Engineer: The surface this binder covers is a stretch of strands and loops where exposed phenylalanines, an isoleucine and a valine lie among charged side chains. It belongs to a bacterial molybdopterin synthase sulfur carrier subunit, and the binder is a 69-residue minibinder that meets it with two helices.

The target sequence: MSATIRIPTPLRTATGGASTVEVDGATVGEALAALEQAHPGVGERLLDDNGRLRRFVNVFVDDEDVRFAQGLETPVQPGSTVSIIPAVAGGC

The starting binder: SSAEEIYDLIMRIKNLKINNALVEAEIAKLESQPPSPASKEQIADLKEERKFNKKQIRKLEKRLKAAMQ

The two are predicted to dock like this:
């Protein structure tokens, strides 16, 4: 199965400027793990040391925030778009 | 708790607005430069990102209003 991850502006340097990345995965967690394998370093912007989404990072399957679904276990169907809103630091 | 939910919503709205400010700045930068096929595509992508962010801000502001009642 494959899904499209839309890469938001603050993460695009970590993906070499790509605005989308095609990944394999049946869940959000699997899709993000595949993204990290394809572009090492992106995961530290998104996940904490325990493998959970960092606070205030939002991930969506299509328009549905995974916080109101099954989190990282939320199913991702073929043709779905996973959207990411990273947490940005205040100040600099 | 209700207080934690309200705080969480406020912070997520702030984060979205900061993200969208970065998008707006990049659009302005590219629009101030001579157009090219690549920059037109980048601007189109950024405008879609801006639209998505604004939609999510509206959804969260609605939830915040409801949580405060």
């Amino acid at each position: 199965m494959s899904a499209t991850i839309r890469i938001p502006t603050p993460l695009r340097t970590a993906t070499g400027g790509a605005s989308t990345v095609e990944v394999d995965g049946a869940t959000v967690g699997e899709a993000l793990a595949a993204l990290e394998q394809a572009h090492p370093g992106v995961g530290e912007r998104l996940l904490d040391d325990n493998g959970r989404l960092r606070r205030f990072v939002n991930v969506f399957v299509d328009d549905e925030d995974v916080r109101f679904a099954q989190g990282l276990e939320t199913p991702v169907q073929p043709g779905s778009t996973v959207s990411i809103i990273p947490a940005v630091a205040g100040g600099c | 708790s209700s207080a934690e939910e309200i705080y969480d919503l406020i912070m997520r709205i702030k984060n979205l607005k900061i993200n969208n400010a970065l998008v707006e700045a990049e659009i302005a930068k590219l629009e101030s430069q001579p157009p090219s096929p690549a920059s037109k595509e980048q601007i189109a992508d950024l405008k879609e990102e801006r639209k998505f962010n604004k939609k999510q801000i509206r959804k969260l502001e609605k939830r915040l209003k409801a949580a405060m009642q």

Analyst: The structures and binding effects here are all computed, so however reasonable they look, none is a measurement. At the start, binder helix 1 lies along target F56, N58, I85 and V88, while helix 2 runs from target T9 past F60 to D63 and F68. Each mutant is made from and compared with the baseline, the best design so far.

Engineer: If Q56L is made in helix 2, does predicted binding suffer?

Analyst: No, it is predicted to improve. Both glutamine and leucine rest against target F60, and the nonpolar leucine plausibly suits that ring better. Helix 1 also adjusts: binder Y7 and D8 now meet target F56, and D8 switches its salt bridge from target R67 to R55. Q56L joins the baseline.

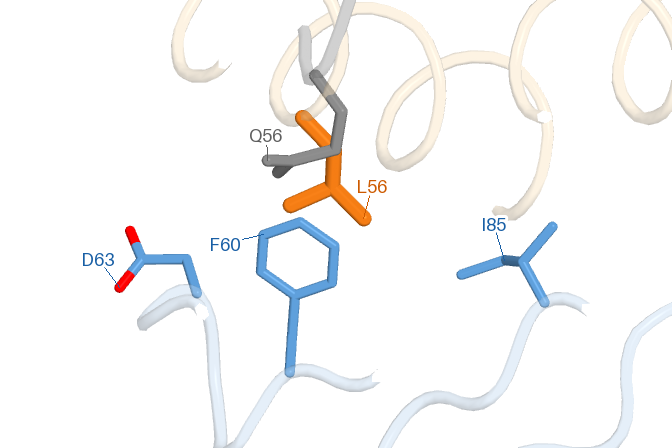
Q56L beside target F60, D63 and I85, with the old side chain gray, the new one orange and target residues blue. Here and below, any dashes link polar atoms that lie close in one sampled model; a bond that most other predictions lack is treated as absent in the text.

Engineer: Is the binder expected to bind better or worse after D8E and K59G?

Analyst: Far worse, by the prediction, with no reliable placement on the target. In the baseline, binder D8 pairs with target R55, and binder K59 with target D63. Glycine removes a charge and may loosen helix 2, while glutamate lengthens the acidic side chain, but their effects can't be separated. Neither is kept.

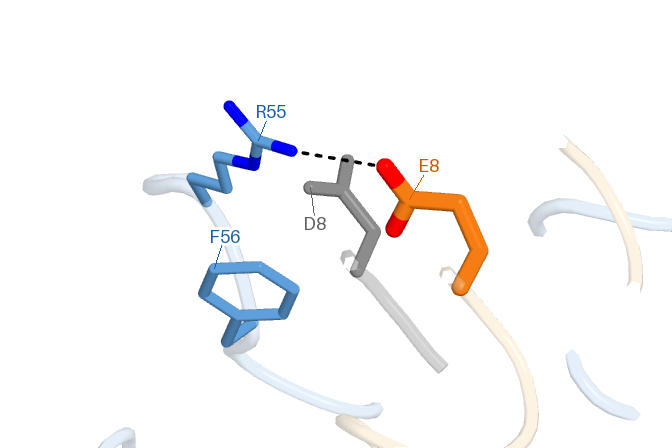
D8E with target R55 and F56.

Engineer: Would N19F with V23E be a gain or a loss?

Analyst: A predicted loss, so the baseline stays. In helix 1, phenylalanine keeps the asparagine's contacts with target P10 and I85 and adds P8, while binder position 23 loses its faint touch on target T9. Binder N15 also loses its hydrogen bond to the backbone of target F56, so the bulky ring may be nudging the helix.

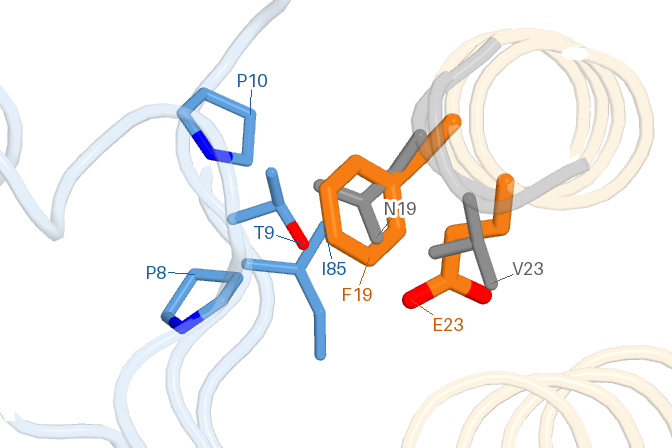
N19F and V23E near target P8, T9, P10 and I85.

Engineer: If R63H is made, does binding suffer?

Analyst: No, it is expected to hold steady. Near the end of helix 2, histidine lies against target F68 just as arginine does, which suggests this contact needs no full positive charge. The baseline is unchanged.

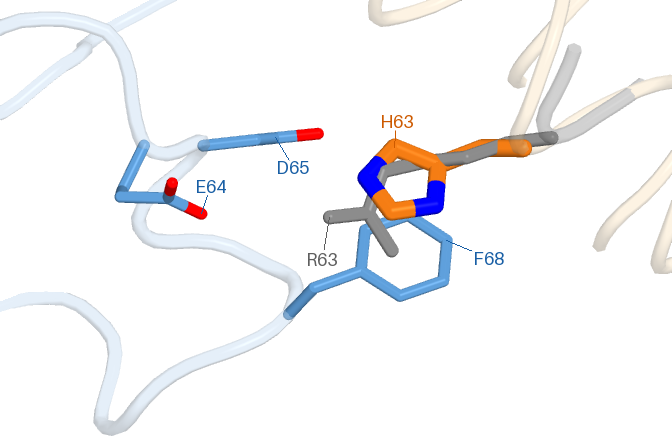
R63H with target E64, D65 and F68.

Engineer: Would the binder do better or worse with N19H, D45S and R63L together?

Analyst: Worse, in the model, and the mutant is set aside. Binder H19 retains target P10 and I85 and reaches V88, while binder L63 still meets target F68. Binder position 45 only grazes the target, as either aspartate or serine. These contacts don't explain the decline.

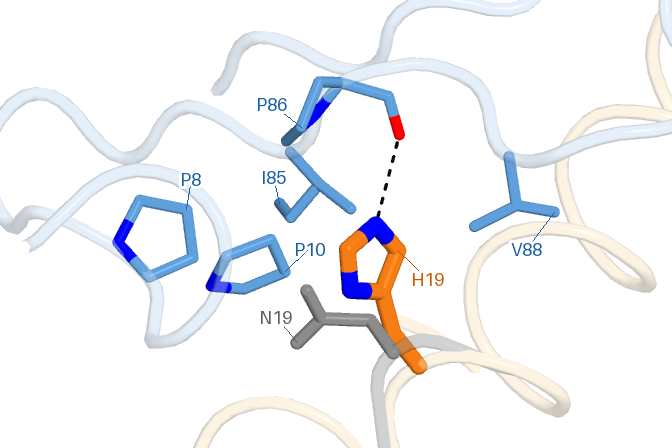
N19H among target P8, P10, I85, P86 and V88.

Engineer: Is L46H together with R63H a gain or a loss?

Analyst: A predicted gain, and both are carried forward. In helix 2, L46 hardly reaches target T9, whereas histidine settles against it. Binder position 63 keeps its contact with target F68. Since R63H alone is neutral, L46H is the likely cause, perhaps because a polar ring suits threonine's hydroxyl better than leucine does.

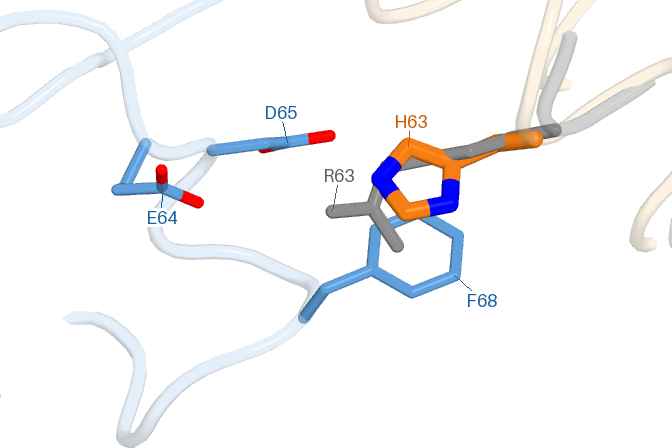
R63H beside target E64, D65 and F68.

Engineer: If Y7Q is made in helix 1, does binding suffer?

Analyst: Yes, predicted binding suffers. The tyrosine lies against target F56, but glutamine finds no lasting partner. Over on helix 2, binder K55 also loses its salt bridge with target D63. A flexible polar side chain seems a poor cover for an exposed phenylalanine, and Y7 stays.

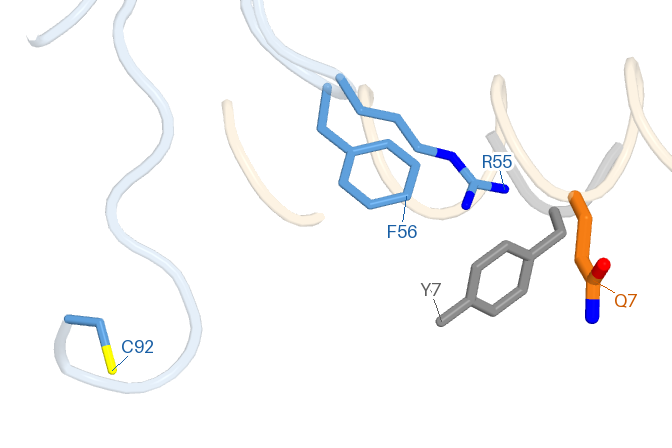
Y7Q with target R55, F56 and C92.

Engineer: Is binding better or worse after N19M, F52L and H63Y?

Analyst: Neither, it is predicted to be similar, and none is adopted. Binder M19 adds target P8 and P86 to the asparagine's contacts. The smaller leucine at binder position 52 keeps target R6 but gives up S83, and binder Y63 stays on target F68. Gains and losses may cancel, or each may be small.

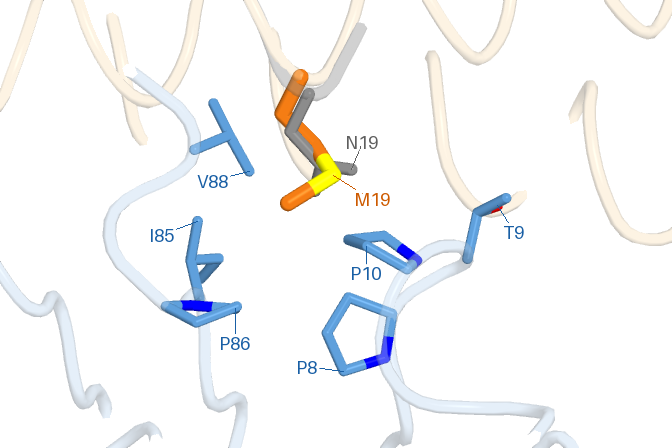
N19M among target P8, P10, I85 and P86.

Engineer: Would Y7F be a gain or a loss?

Analyst: Neither one, as computed. Phenylalanine covers target F56 as tyrosine does. Taken with Y7Q, this suggests that the ring does the work and the hydroxyl is dispensable. The baseline retains tyrosine.

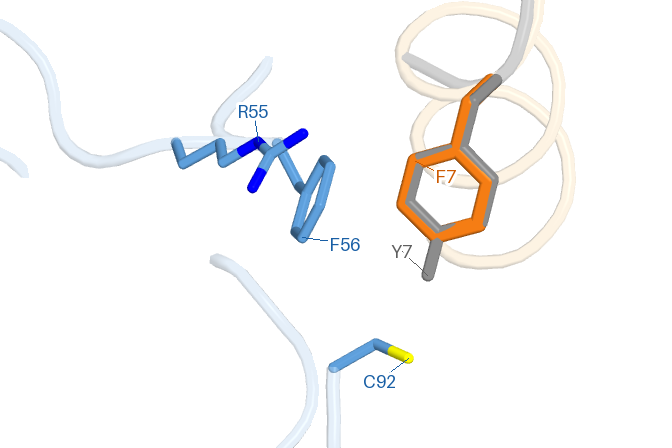
Y7F beside target R55, F56 and C92.

Engineer: If Y7M and R12E are both made, does binding suffer?

Analyst: Yes, severely in the prediction, which no longer settles on a trustworthy complex. Binder R12 normally lies against target F56 and R67, hydrogen bonds to N58 and forms a salt bridge with D65. Glutamate might suit the positive target R67, but it is shorter and would face the negative D65. That is a plausible cause, though Y7M also removes a ring from target F56. Both are dropped.

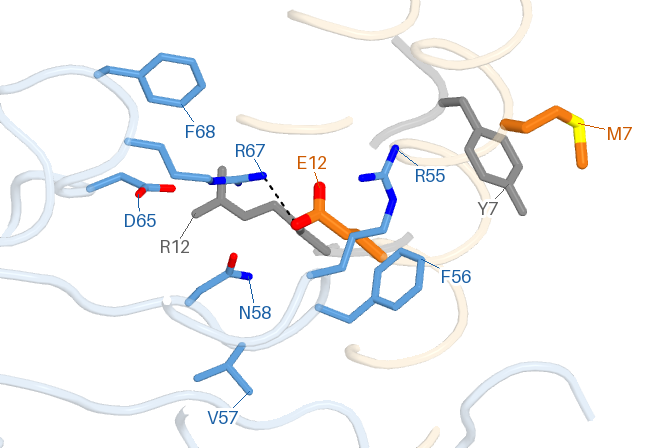
R12E and Y7M with target F56, N58, D65 and R67.

Engineer: Would the binder bind better or worse after L56F?

Analyst: Far better, according to the model. The binder's leucine touches only target F60, while phenylalanine reaches D63, S83 and I85 as well. The broad ring appears to fill space over the target's strands that leucine leaves open. Binder F52 lets go of target S83, and binder K59 loses a salt bridge with target E64, apparently an affordable price. L56F enters the baseline.

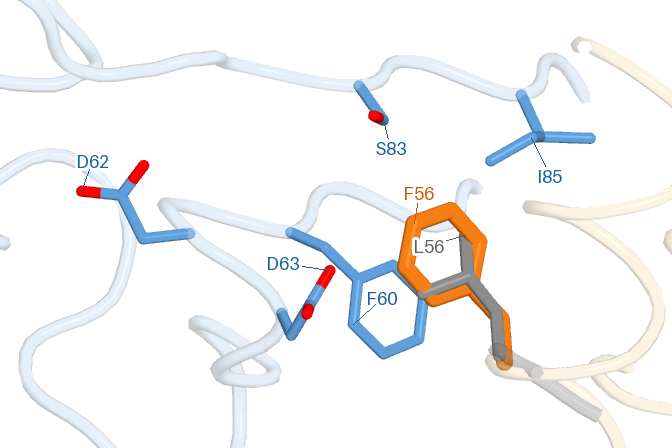
L56F with target F60, D63, S83 and I85.

Engineer: Is K55R a gain or a loss?

Analyst: Neither is predicted. Lysine and arginine both form a salt bridge from helix 2 to target D63, so either positive group seems to serve. The neighbouring binder F56 loses its touch on that aspartate with no evident cost. Lysine stays.

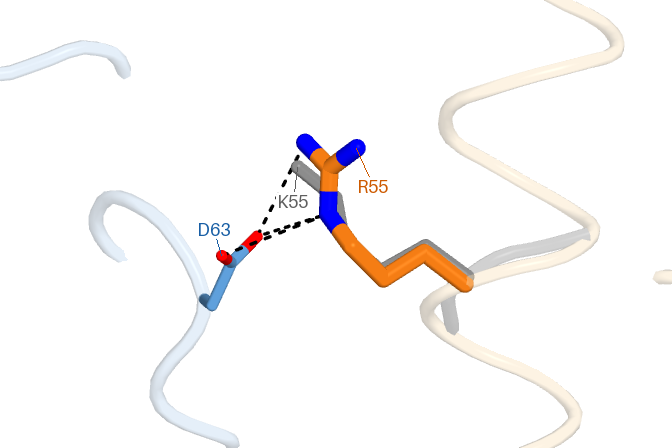
K55R beside target D63.

Engineer: If M11L and N15M are made in helix 1, does binding suffer?

Analyst: Yes, predicted binding falls sharply, and the baseline stands. Binder L11 still meets target F56, but M15 replaces the asparagine's hydrogen bond to that residue's backbone with simple packing. Binder Y7 and D8 come away from target F56, and binder R12 loses a backbone hydrogen bond to target N58. The reshaped side chains may crowd this cluster, though neither can be blamed alone.

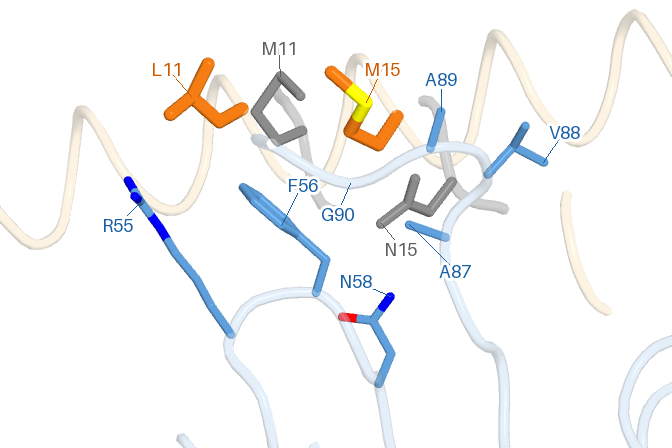
N15M and M11L near target F56, N58, A87 and V88.

Engineer: Is binding better or worse after E5L?

Analyst: Neither, it is expected to be similar. Early in helix 1, both glutamate and leucine merely brush target F68, so the position is probably too peripheral to matter much. Binder N15 picks up a contact with target V88, but the mutant doesn't replace the baseline.

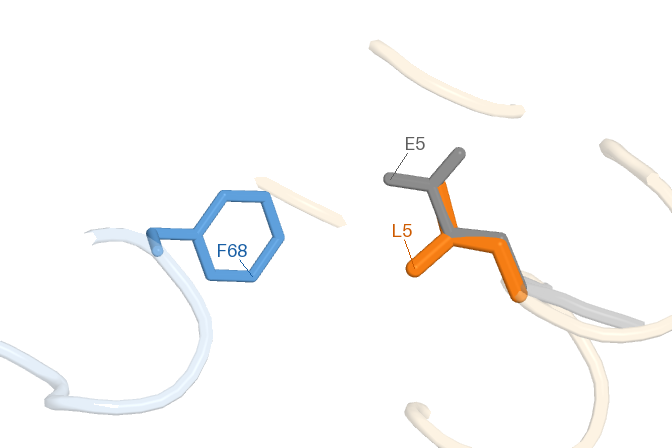
E5L with target F68.

Engineer: Would E5L combined with N15T and I18K be a gain or a loss?

Analyst: A computed gain, and all three are kept. Binder K18 preserves the isoleucine's contact with target V88, extends to G91 and hydrogen bonds to the backbone of G90. Binder L22 also comes onto target V88. Binder T15 gives up the hydrogen bond to target F56 and sits only lightly on the surface, as L5 does. With E5L neutral alone, the benefit probably comes from N15T, I18K or both. Lysine's reach to the target's exposed tail backbone is an appealing explanation, but no mutant isolates it.

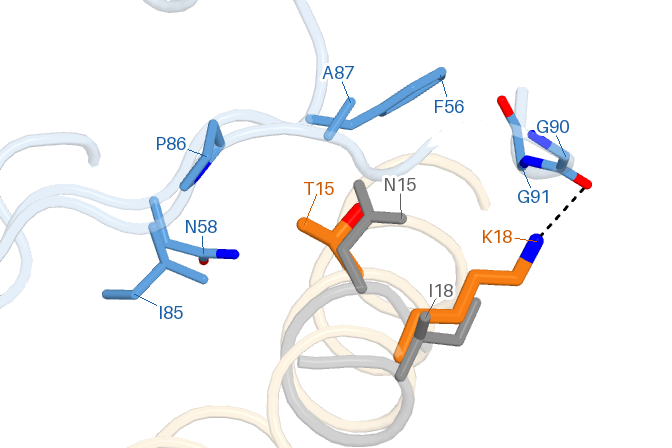
N15T and I18K with target F56, N58, A87, G90 and G91.

Engineer: If the binder takes E26S, F52W and F56M, does binding suffer?

Analyst: Yes, the modelled loss is large, and no dependable bound arrangement emerges. Methionine removes the binder ring spanning target F60, D63, S83 and I85, while tryptophan adds bulk beside target R6. Either could upset the seating of helix 2. Binder E26 only skims target T9, though its loss can't be cleared. None is retained.

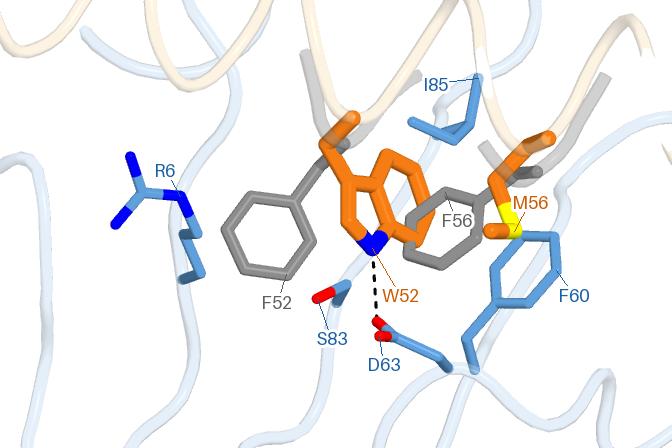
F52W and F56M near target R6, F60, D63, S83 and I85.

Engineer: Would the binder bind better or worse after H63R?

Analyst: Neither, the prediction is about level, so histidine stays. Restoring arginine preserves the contact with target F68, again suggesting a tolerant position. Binder L5 moves onto that same ring, while binder K59 loses its hydrogen bond to the backbone of target D63.

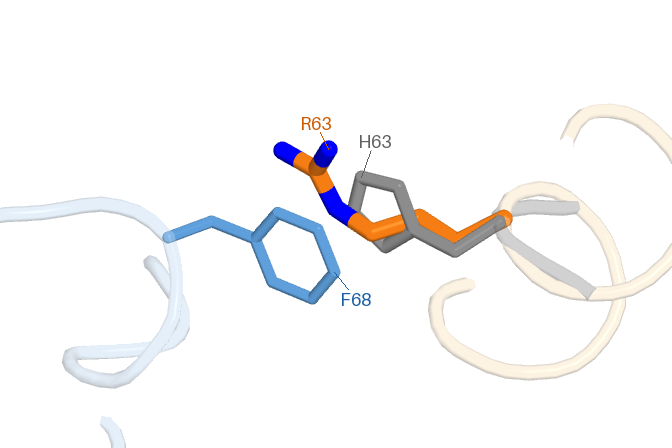
H63R beside target F68.

Engineer: On this baseline, is K55R a gain or a loss?

Analyst: Neither one, in the model. The salt bridge with target D63 persists, and binder K59 loses its hydrogen bond to that residue's backbone without a clear penalty. Lysine remains.

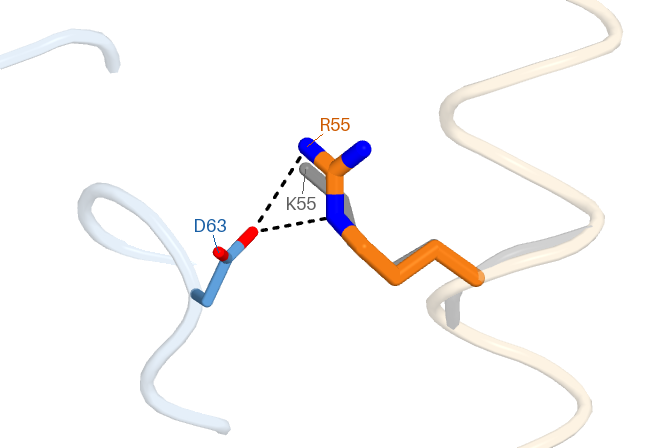
K55R with target D63.

Engineer: Which design comes out best overall?

Analyst: The one carrying E5L, N15T, I18K, L46H, Q56F and R63H relative to the start. It is predicted to bind far better than the starting design, and its interface is modelled with confidence.

Its sequence: SSAELIYDLIMRIKTLKKNNALVEAEIAKLESQPPSPASKEQIADHKEERKFNKKFIRKLEKHLKAAMQ

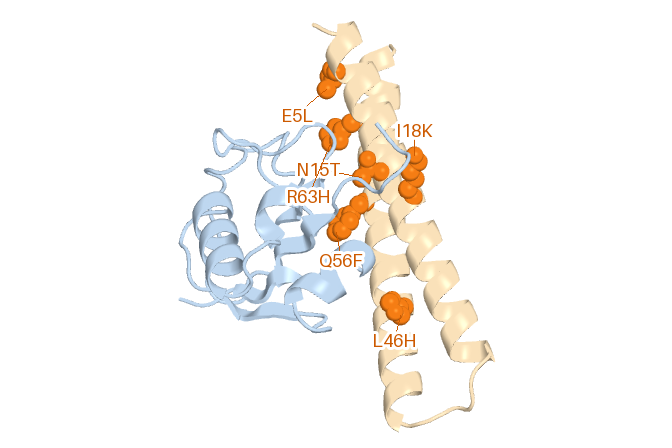
The whole final complex, with the target pale blue, the binder pale orange and side chains that differ from the start as orange spheres.

Engineer: So what does this target want from a binder?

Analyst: The predictions favor aromatic cover for its exposed phenylalanines. At binder position 56, facing target F60 and I85, phenylalanine beats leucine, which beats glutamine. At binder position 7, either tyrosine or phenylalanine serves against target F56.

Around those rings, the favored design matches charges: binder D8 with target R55, binder R12 with target D65, binder E49 with target R12, and lysine or arginine at binder position 55 with target D63. It also places binder H46 where it can hydrogen bond to target T9, and combines a small T15 with a K18 that reaches the target's tail. Binder positions 5 and 63 look forgiving.

The predictions argue against glutamine at binder position 7. More tentatively, because these mutations come in combinations, they disfavor an acid at binder position 12, glycine at 59, methionine at 15 or 56, and rings at 19, where extra contact comes with poorer predicted binding.